# A nanobody against a NifU N-terminal domain protein, step by step

Target, a NIF system FeS cluster assembly NifU N-terminal domain-containing protein: MYSPEVLDHFQAPRNVGEIADADAIGEVGNPISGNNIKLYLKIDDERITDARFRTFGCAASIAASSKLTEIIIGQTLEDAQQIQNDTVAEALGGLPPTKMHCSAMAADGVHTAVENYRKRQGLS

Starting nanobody: QLQLVESGGGLVQAGGSMRLSCAASGTIIGYGVGWHRQAPGKQRELVAKIVIVMTAYDDSVKGRFTISRDNTKNTVYLQMNSLKVEDTAVYYCAAHDLVESSLEYWGQGTQVTVSS

This is the structural model for those sequences.
């Protein structure tokens, strides 16, 4: 049984889509054969100013990705990298144990995006 | 129980266009919907899928096929352009419940034949 927050973010997801000139992109999983998240970031002065996502997973994946974008917009890259596997699940009021991997995938998405950004800037 | 009926298949010359329709017996909101195809002697393969407004395509059809949905008609479409002989297959529509992920529904299929 999903929490009210999960149902809200599944039924009315925030920040769905792409950013054409994204400063960072993080992709985890496979959109055709499996569950995934593709996260797009705009970054100014080491701070996330916009975030968008695409996912082809279940309701929990959609809700986790939606909530993730709300958490990270306005954060520094340093703070965003500290997001843990359970951070999004807790912010959603919990997820069933069988769906906790959706929260971990969202966290991996932001970690991957920031790592890719650092790599392009010559930082690592 | 969701029922899916494909239509719009038939014979078309290579380079031509065709639009398939997948009509659902009820709301398709809350479902991910995909088009699959199966050529004779081959395994069924996913061609395109749509979740909410997000679309993804197999590399073999990217740029030529477009999946879309009309929630008011409970219908999903596959627009197929620049058709090739290798696109010849039975095309199936499938719907995946996004909340109860074990629930999946399939149509009976529609034949698409691309002649040279």
């Amino acid at each position: 049984m999903y929490s009210p927050e999960v149902l809200d973010h599944f039924q009315a997801p925030r920040n769905v889509g792409e950013i054409a000139d994204a400063d960072a992109i993080g992709e985890v999983g496979n959109p055709i054969s499996g569950n995934n998240i593709k996260l797009y970031l705009k970054i100014d002065d080491e701070r996330i100013t916009d975030a968008r996502f695409r996912t082809f997973g279940c309701a929990a994946s959609i809700a986790a990705s939606s909530k993730l974008t709300e958490i990270i917009i306005g954060q520094t890259l340093e703070d965003a990298q500290q997001i843990q596997n359970d951070t999004v699940a807790e912010a959603l009021g919990g997820l069933p144990p069988t769906k906790m991997h959706c929260s971990a995938m969202a966290a991996d998405g932001v970690h991957t995006a920031v790592e890719n950004y650092r790599k392009r800037q010559g930082l690592s | 129980q969701l029922q899916l009926v494909e239509s719009g298949g038939g014979l078309v010359q290579a380079g031509g266009s065709m639009r398939l329709s997948c009509a659902a017996s009820g709301t398709i909101i809350g479902y991910g919907v995909g088009w699959h195809r199966q050529a004779p002697g081959k395994q069924r393969e996913l061609v395109a899928k749509i979740v909410i407004v997000m679309t993804a395509y197999d590399d073999s059809v990217k740029g030529r096929f477009t999946i879309s949905r009309d929630n008011t008609k409970n219908t999903v479409y596959l627009q197929m352009n620049s058709l090739k002989v290798e696109d010849t297959a039975v095309y199936y529509c499938a719907a995946h419940d996004l909340v109860e992920s074990s629930l999946e529904y399939w149509g009976q299929g529609t034949q698409v034949t691309v002649s040279s």

In the starting model, the nanobody's CDR2 lay against target Arg54, Thr55 and Phe56, where a strand runs into a loop. Its CDR3 met the target's aromatic Tyr2 and Phe10 and the backbone of helical Ala59. Residues are numbered sequentially along each chain, not by an antibody scheme. All structures and binding effects here were computed, not measured, and could be mistaken.

## The CDR loops around target Phe10 and Phe56

The first step combined G30L, L98I and S101T. Binder Gly30 in CDR1 grazed target Phe10. In CDR3, Leu98 rested on that ring and shared a backbone hydrogen bond with target Ala59, while Ser101 had no lasting contact. Introduced into the starting design, these changes produced a large loss in predicted binding and were dropped. The variant could not be placed reliably on the target. Isoleucine branches closer to the backbone than leucine and may have fitted poorly, but no change was isolated.

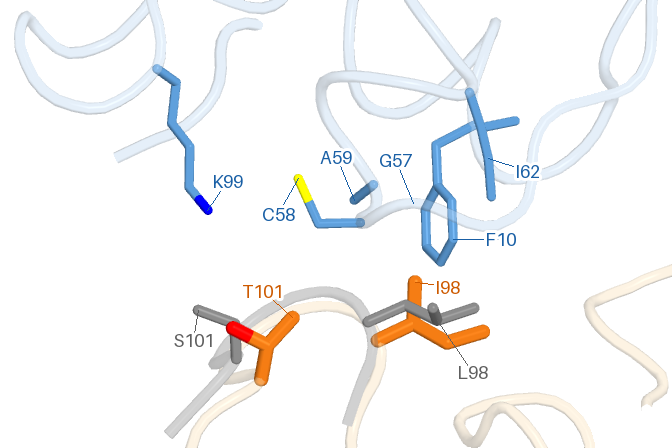
L98I and S101T near target Phe10, Ala59 and Lys99, with old side chains in gray, new ones in orange and target residues in blue. Only one of the repeated predictions is pictured each time, with dashes for its possible hydrogen bonds; the text follows the consensus of the predictions, so the two can differ.

The next step made K49M, M54W and T55L in CDR2. Binder Lys49 hydrogen-bonded to the backbone of target Pro31 and Ile32 and touched Ile32 and Phe56. Binder Met54 lay across target Val16, Arg54, Thr55 and Phe56, and the binder's own Thr55 made a backbone hydrogen bond to target Arg54. When introduced into this binder, the trio severely impaired modelled binding. No dependable pose emerged, though methionine cannot donate lysine's hydrogen bonds and tryptophan may have been too bulky.

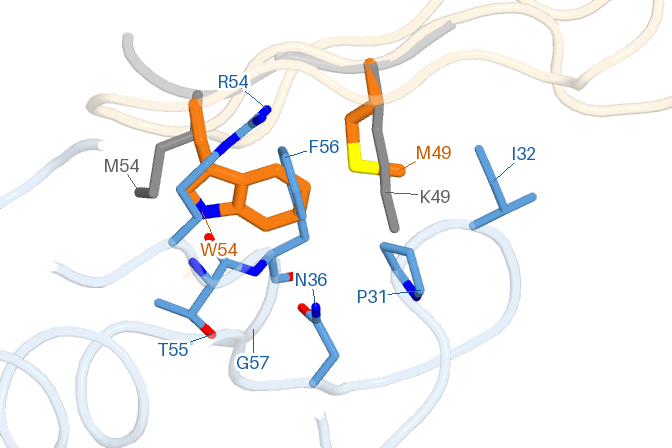
M54W and K49M, laid onto the earlier pose, near target Pro31, Ile32, Arg54 and Phe56.

V51N, M54F and V99L followed. Binder Val51 touched target Phe56, Met54 spanned the patch beside it, and Val99 met target Tyr2 and Phe10. Against the target, this form was predicted to perform worse than the starting design. Its contacts were uncertain. Polar asparagine may have been a poor partner for an aromatic ring, or rigid phenylalanine a poor substitute for flexible methionine.

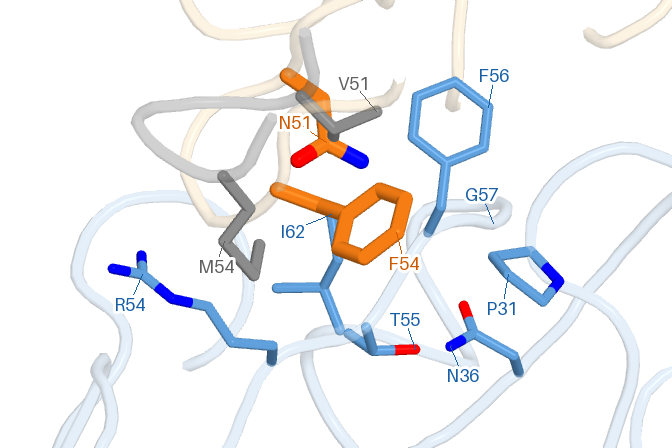
M54F and V51N near target Arg54, Thr55 and Phe56.

L98P alone then replaced the binder leucine that contacted target Phe10 and Ala59. Introduced into the starting design, it produced a large loss in computed binding. There was no trustworthy pose to inspect, but proline lacks a backbone NH, restricts the loop and has less reach than leucine. It could have disturbed both the hydrogen bond and the packing.

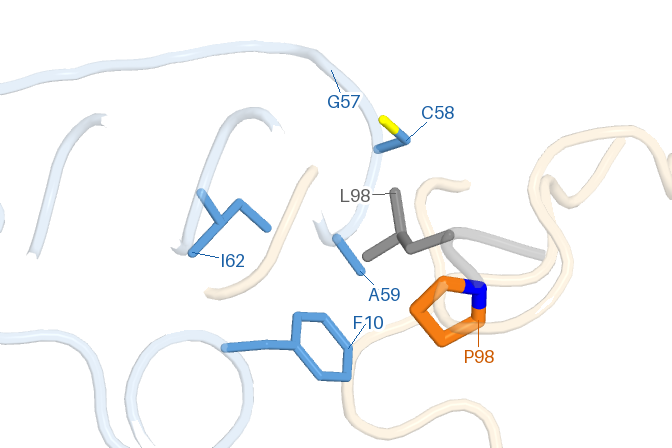
L98P near target Phe10, Cys58 and Ala59.

## CDR2 along the target's strand and loops

T55L changed only the binder threonine whose backbone bonded to target Arg54. When introduced into this binder, it impaired predicted binding and left the pose unresolved. Leucine could in principle make the same backbone bond, so the cause may have been indirect: threonine favors an extended backbone and perhaps helped hold this segment in shape.

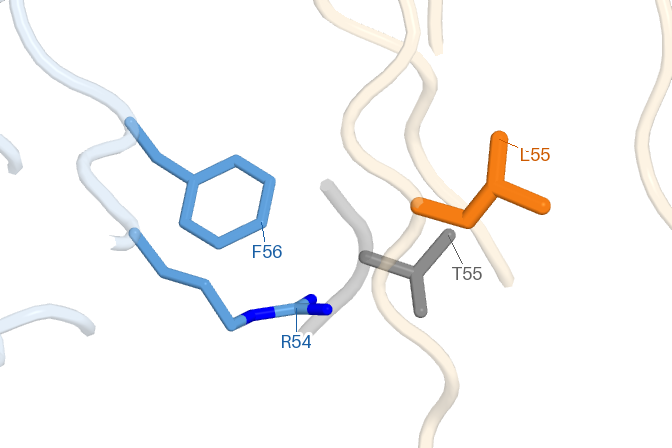
T55L beside target Arg54 and Phe56.

V51T, M54L and A56W altered three binder residues that all touched target Phe56. This form was expected to perform worse against the target than the starting design. With no reliable placement, the explanation remained open. Threonine added polarity, leucine shortened methionine's reach, and tryptophan put a large ring where a methyl group had been.

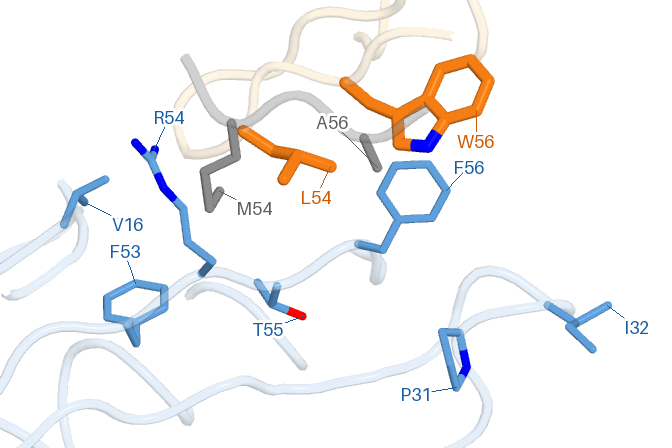
M54L and A56W near target Val16, Ile32, Arg54 and Phe56.

D58Y replaced a CDR2 aspartate that only brushed target Ile32. Introduced into the starting design, it produced essentially no net change in modelled binding and was not kept. The tyrosine found no consistent partner, suggesting that this position lay at the margin of the interface.

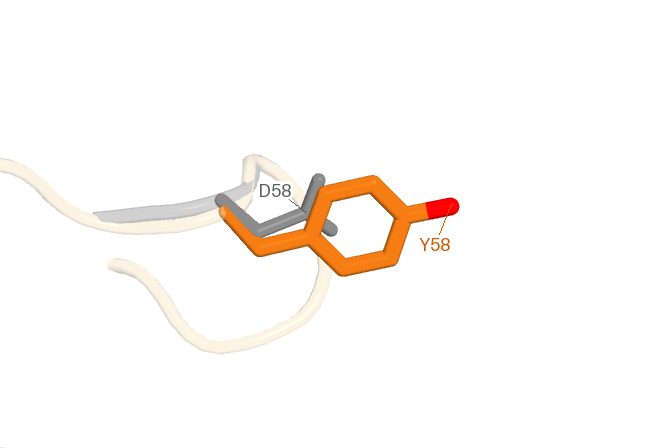
D58Y, with the old binder laid onto the new pose and no target residue close enough to draw.

## Side chains facing target Tyr2, Phe10 and Phe56

The next step joined G30N, V51I and V99I. Binder Gly30 had skimmed target Phe10, Val51 had touched target Phe56, and Val99 had met target Tyr2 and Phe10. When introduced into this binder, the changes improved predicted binding, and the variant became the best design so far.

Binder Asn30 now lay against target Phe10 and hydrogen-bonded to target Gln11. Both isoleucines kept the valines' partners, while binder Ile52 lost its contact with target Ile62. Fuller coverage of target Phe10 was a plausible source of the gain, although this step could not divide the credit.

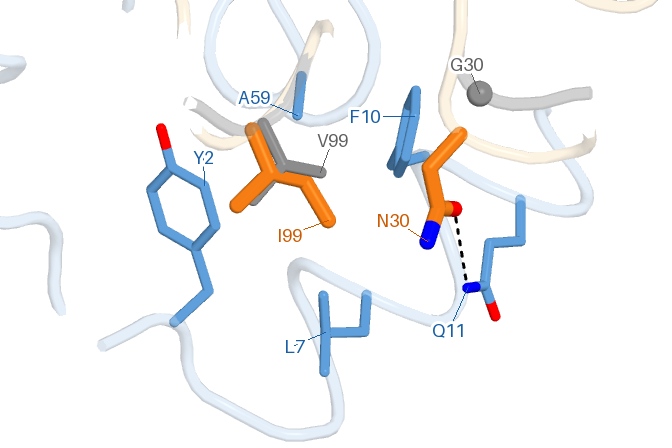
V99I and G30N near target Tyr2, Phe10 and Gln11.

On that new background came I52L, T55H and L98T. Binder Ile52 touched target Pro13, and binder Thr55 bonded to target Arg54. Binder Leu98 now contacted target Cys58 as well as Phe10 and Ala59. Against the target, this form was predicted to perform far worse than the best design so far. Its pose was undetermined, but small, polar threonine seemed unlikely to replace leucine's hydrophobic packing, and the CDR2 changes may have added to the cost.

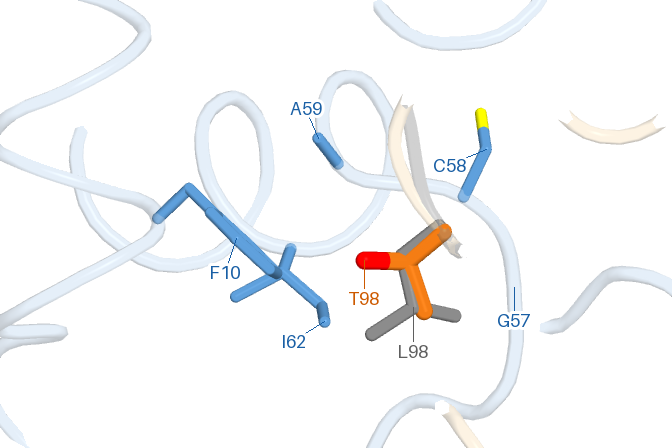
L98T near target Phe10, Cys58 and Ala59.

T55Y, A56V and L98I revisited the binder residues facing target Arg54, Phe56 and Phe10, respectively. Introduced into the best design so far, they produced a large loss in computed binding, with no credible pose. Both variants containing L98I had now fared badly, which fitted a need for leucine's shape. Each carried other changes, however, and replacing binder Thr55 had already been costly on its own.

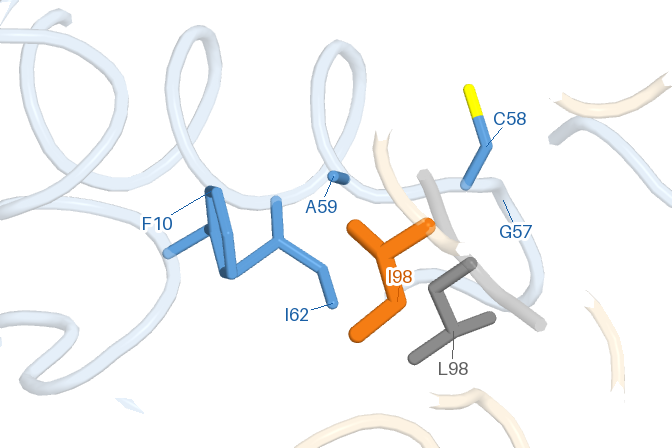
L98I near target Phe10, Cys58, Ala59 and Ile62.

I51V returned the binder isoleucine lying against target Phe56 to valine. When introduced into this binder, it improved modelled binding and was carried forward. Valine touched the same ring, so the contacts did not explain the gain, though the smaller side chain may have fitted more easily. The result implied that the earlier improvement had come from G30N, V99I or both, with V51I as an unhelpful passenger.

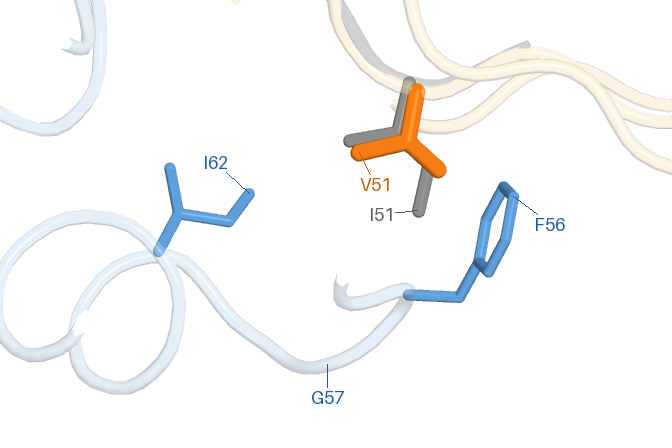
I51V near target Phe56, Gly57 and Ile62.

## CDR3 and the target's loops

K49R, V53G and L98R came next. By now binder Lys49 contacted only target Phe56, and binder Val53 made glancing contact with target Val16. Binder Leu98 still met target Phe10, Cys58 and Ala59. This form was computed to perform far worse against the target than the best design so far.

Yet both arginines preserved the old contacts, and binder Arg98 even added a hydrogen bond to the backbone of target Phe56. Binder Gly53 had no stable contact. Burying a charge in hydrophobic surroundings may have cost more than the new bond returned, or glycine may have loosened CDR2.

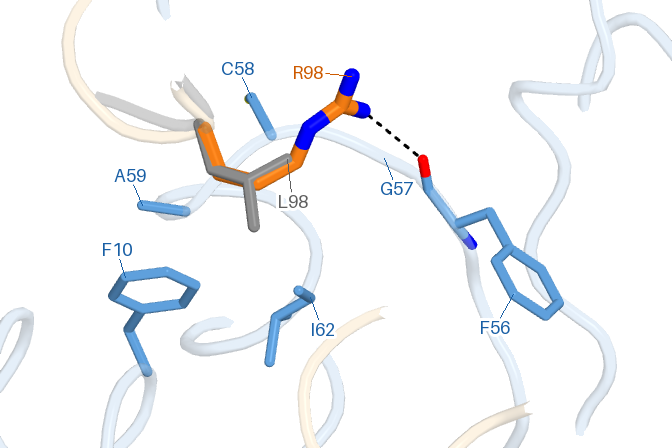
L98R near target Phe10, Phe56, Cys58 and Ala59.

I29S in CDR1 was then combined with S101D and S102D in CDR3. None of the original residues touched the target consistently. Introduced into the best design so far, these changes produced a gain in predicted binding, and all three were kept.

Binder Asp101 formed a salt bridge with target Lys99, whereas binder Ser29 and Asp102 remained without steady partners. Pairing opposite charges was the most visible explanation, but the other two changes could have contributed through loop shape or overall charge.

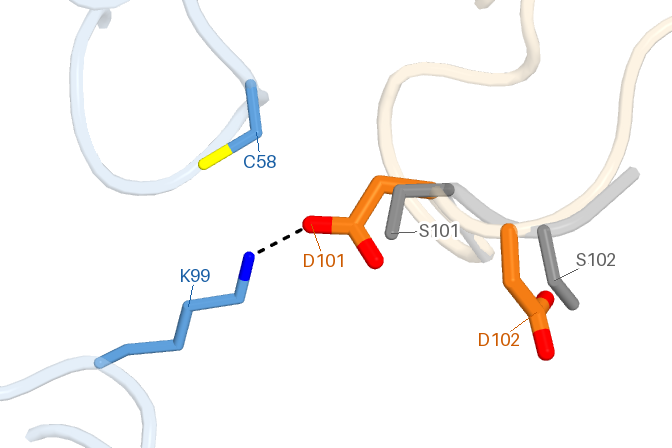
S101D and S102D near target Cys58 and Lys99.

## The hydrophobic contacts at target Phe56 and Phe10

Another step made N30I, K49H and M54Y. Binder Asn30 touched target Phe10, no longer bonding to Gln11. Binder Lys49 lay on target Phe56, and binder Met54 covered target Val16 and Arg54 through Phe56. When introduced into this binder, the set sharply impaired expected binding and gave no reliable pose. Every variant replacing Met54 had lost ground, hinting that a slender, flexible chain suited this patch, although that residue was never changed alone.

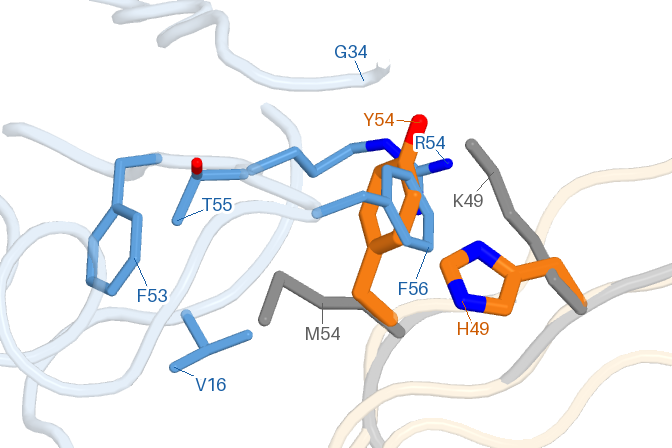
M54Y and K49H, laid onto the earlier pose, near target Val16, Arg54 and Phe56.

A56Y enlarged the binder alanine beside target Phe56. Against the target, the A56Y form was predicted to perform worse than the best design so far. The tyrosine still touched target Phe56, but binder Lys49 no longer did. The larger side chain may have crowded its neighbor away from the ring they shared.

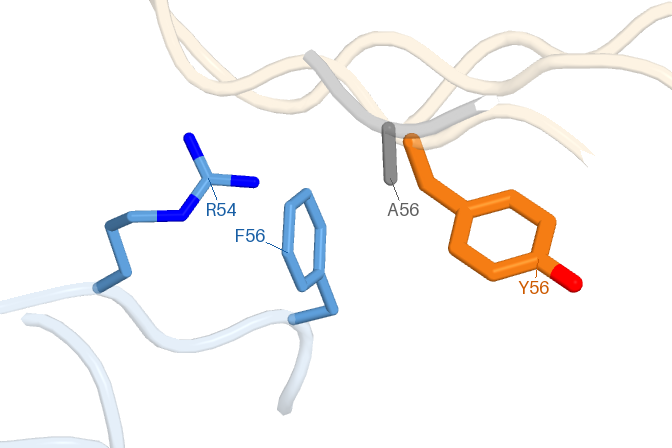
A56Y beside target Arg54 and Phe56.

L98V shortened the binder leucine that met target Phe10, Cys58 and Ala59. Introduced into the best design so far, it produced a large loss in modelled binding. Valine retained those partners, including the backbone bond. Elsewhere, binder Val51 lost contact with target Phe56 and binder Met54 gained one with target Ile62. The shorter side chain may have packed less snugly and shifted how CDR2 sat.

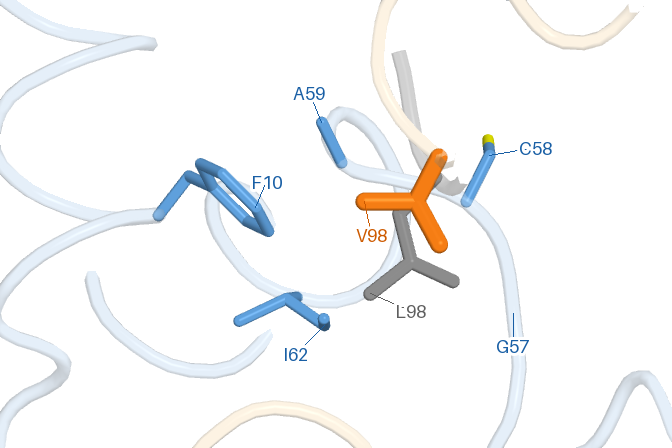
L98V near target Phe10, Cys58, Ala59 and Ile62.

## The whole interface

The best design overall came from the I29S, S101D and S102D step and also carried G30N and V99I. Its predicted binding was far better than that of the start, and its interface was modelled with moderate confidence.

Final nanobody: QLQLVESGGGLVQAGGSMRLSCAASGTISNYGVGWHRQAPGKQRELVAKIVIVMTAYDDSVKGRFTISRDNTKNTVYLQMNSLKVEDTAVYYCAAHDLIEDDLEYWGQGTQVTVSS

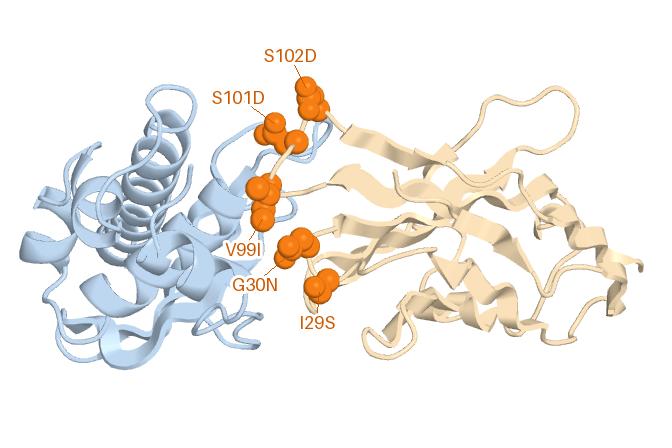
The final complex, with the target in pale blue, the binder in pale orange and side chains that differ from the start as orange spheres.

For this target, the predictions favored a binder that covered two aromatic patches with closely fitted side chains. At target Tyr2 and Phe10, the clearest preference was for binder Leu98, which combined hydrophobic packing with a backbone bond to target Ala59. Proline and valine were each very costly there, and no combination that replaced the leucine did well. Binder Asn30 and Ile99, supported as a pair, completed this patch alongside Ile52, which touched target Phe10 and Pro13.

Around target Phe56, the predictions favored compact binder residues, with valine over isoleucine at 51 and alanine over tyrosine at 56. They also preferred threonine to leucine at binder position 55, beside target Arg54. Keeping the binder's long, flexible Lys49 and Met54 was supported only by combined changes, as was placing an acidic residue at 101 opposite target Lys99. The results argued against crowding CDR2 with aromatic rings and against shortening binder Leu98 or, less certainly, making it polar or charged.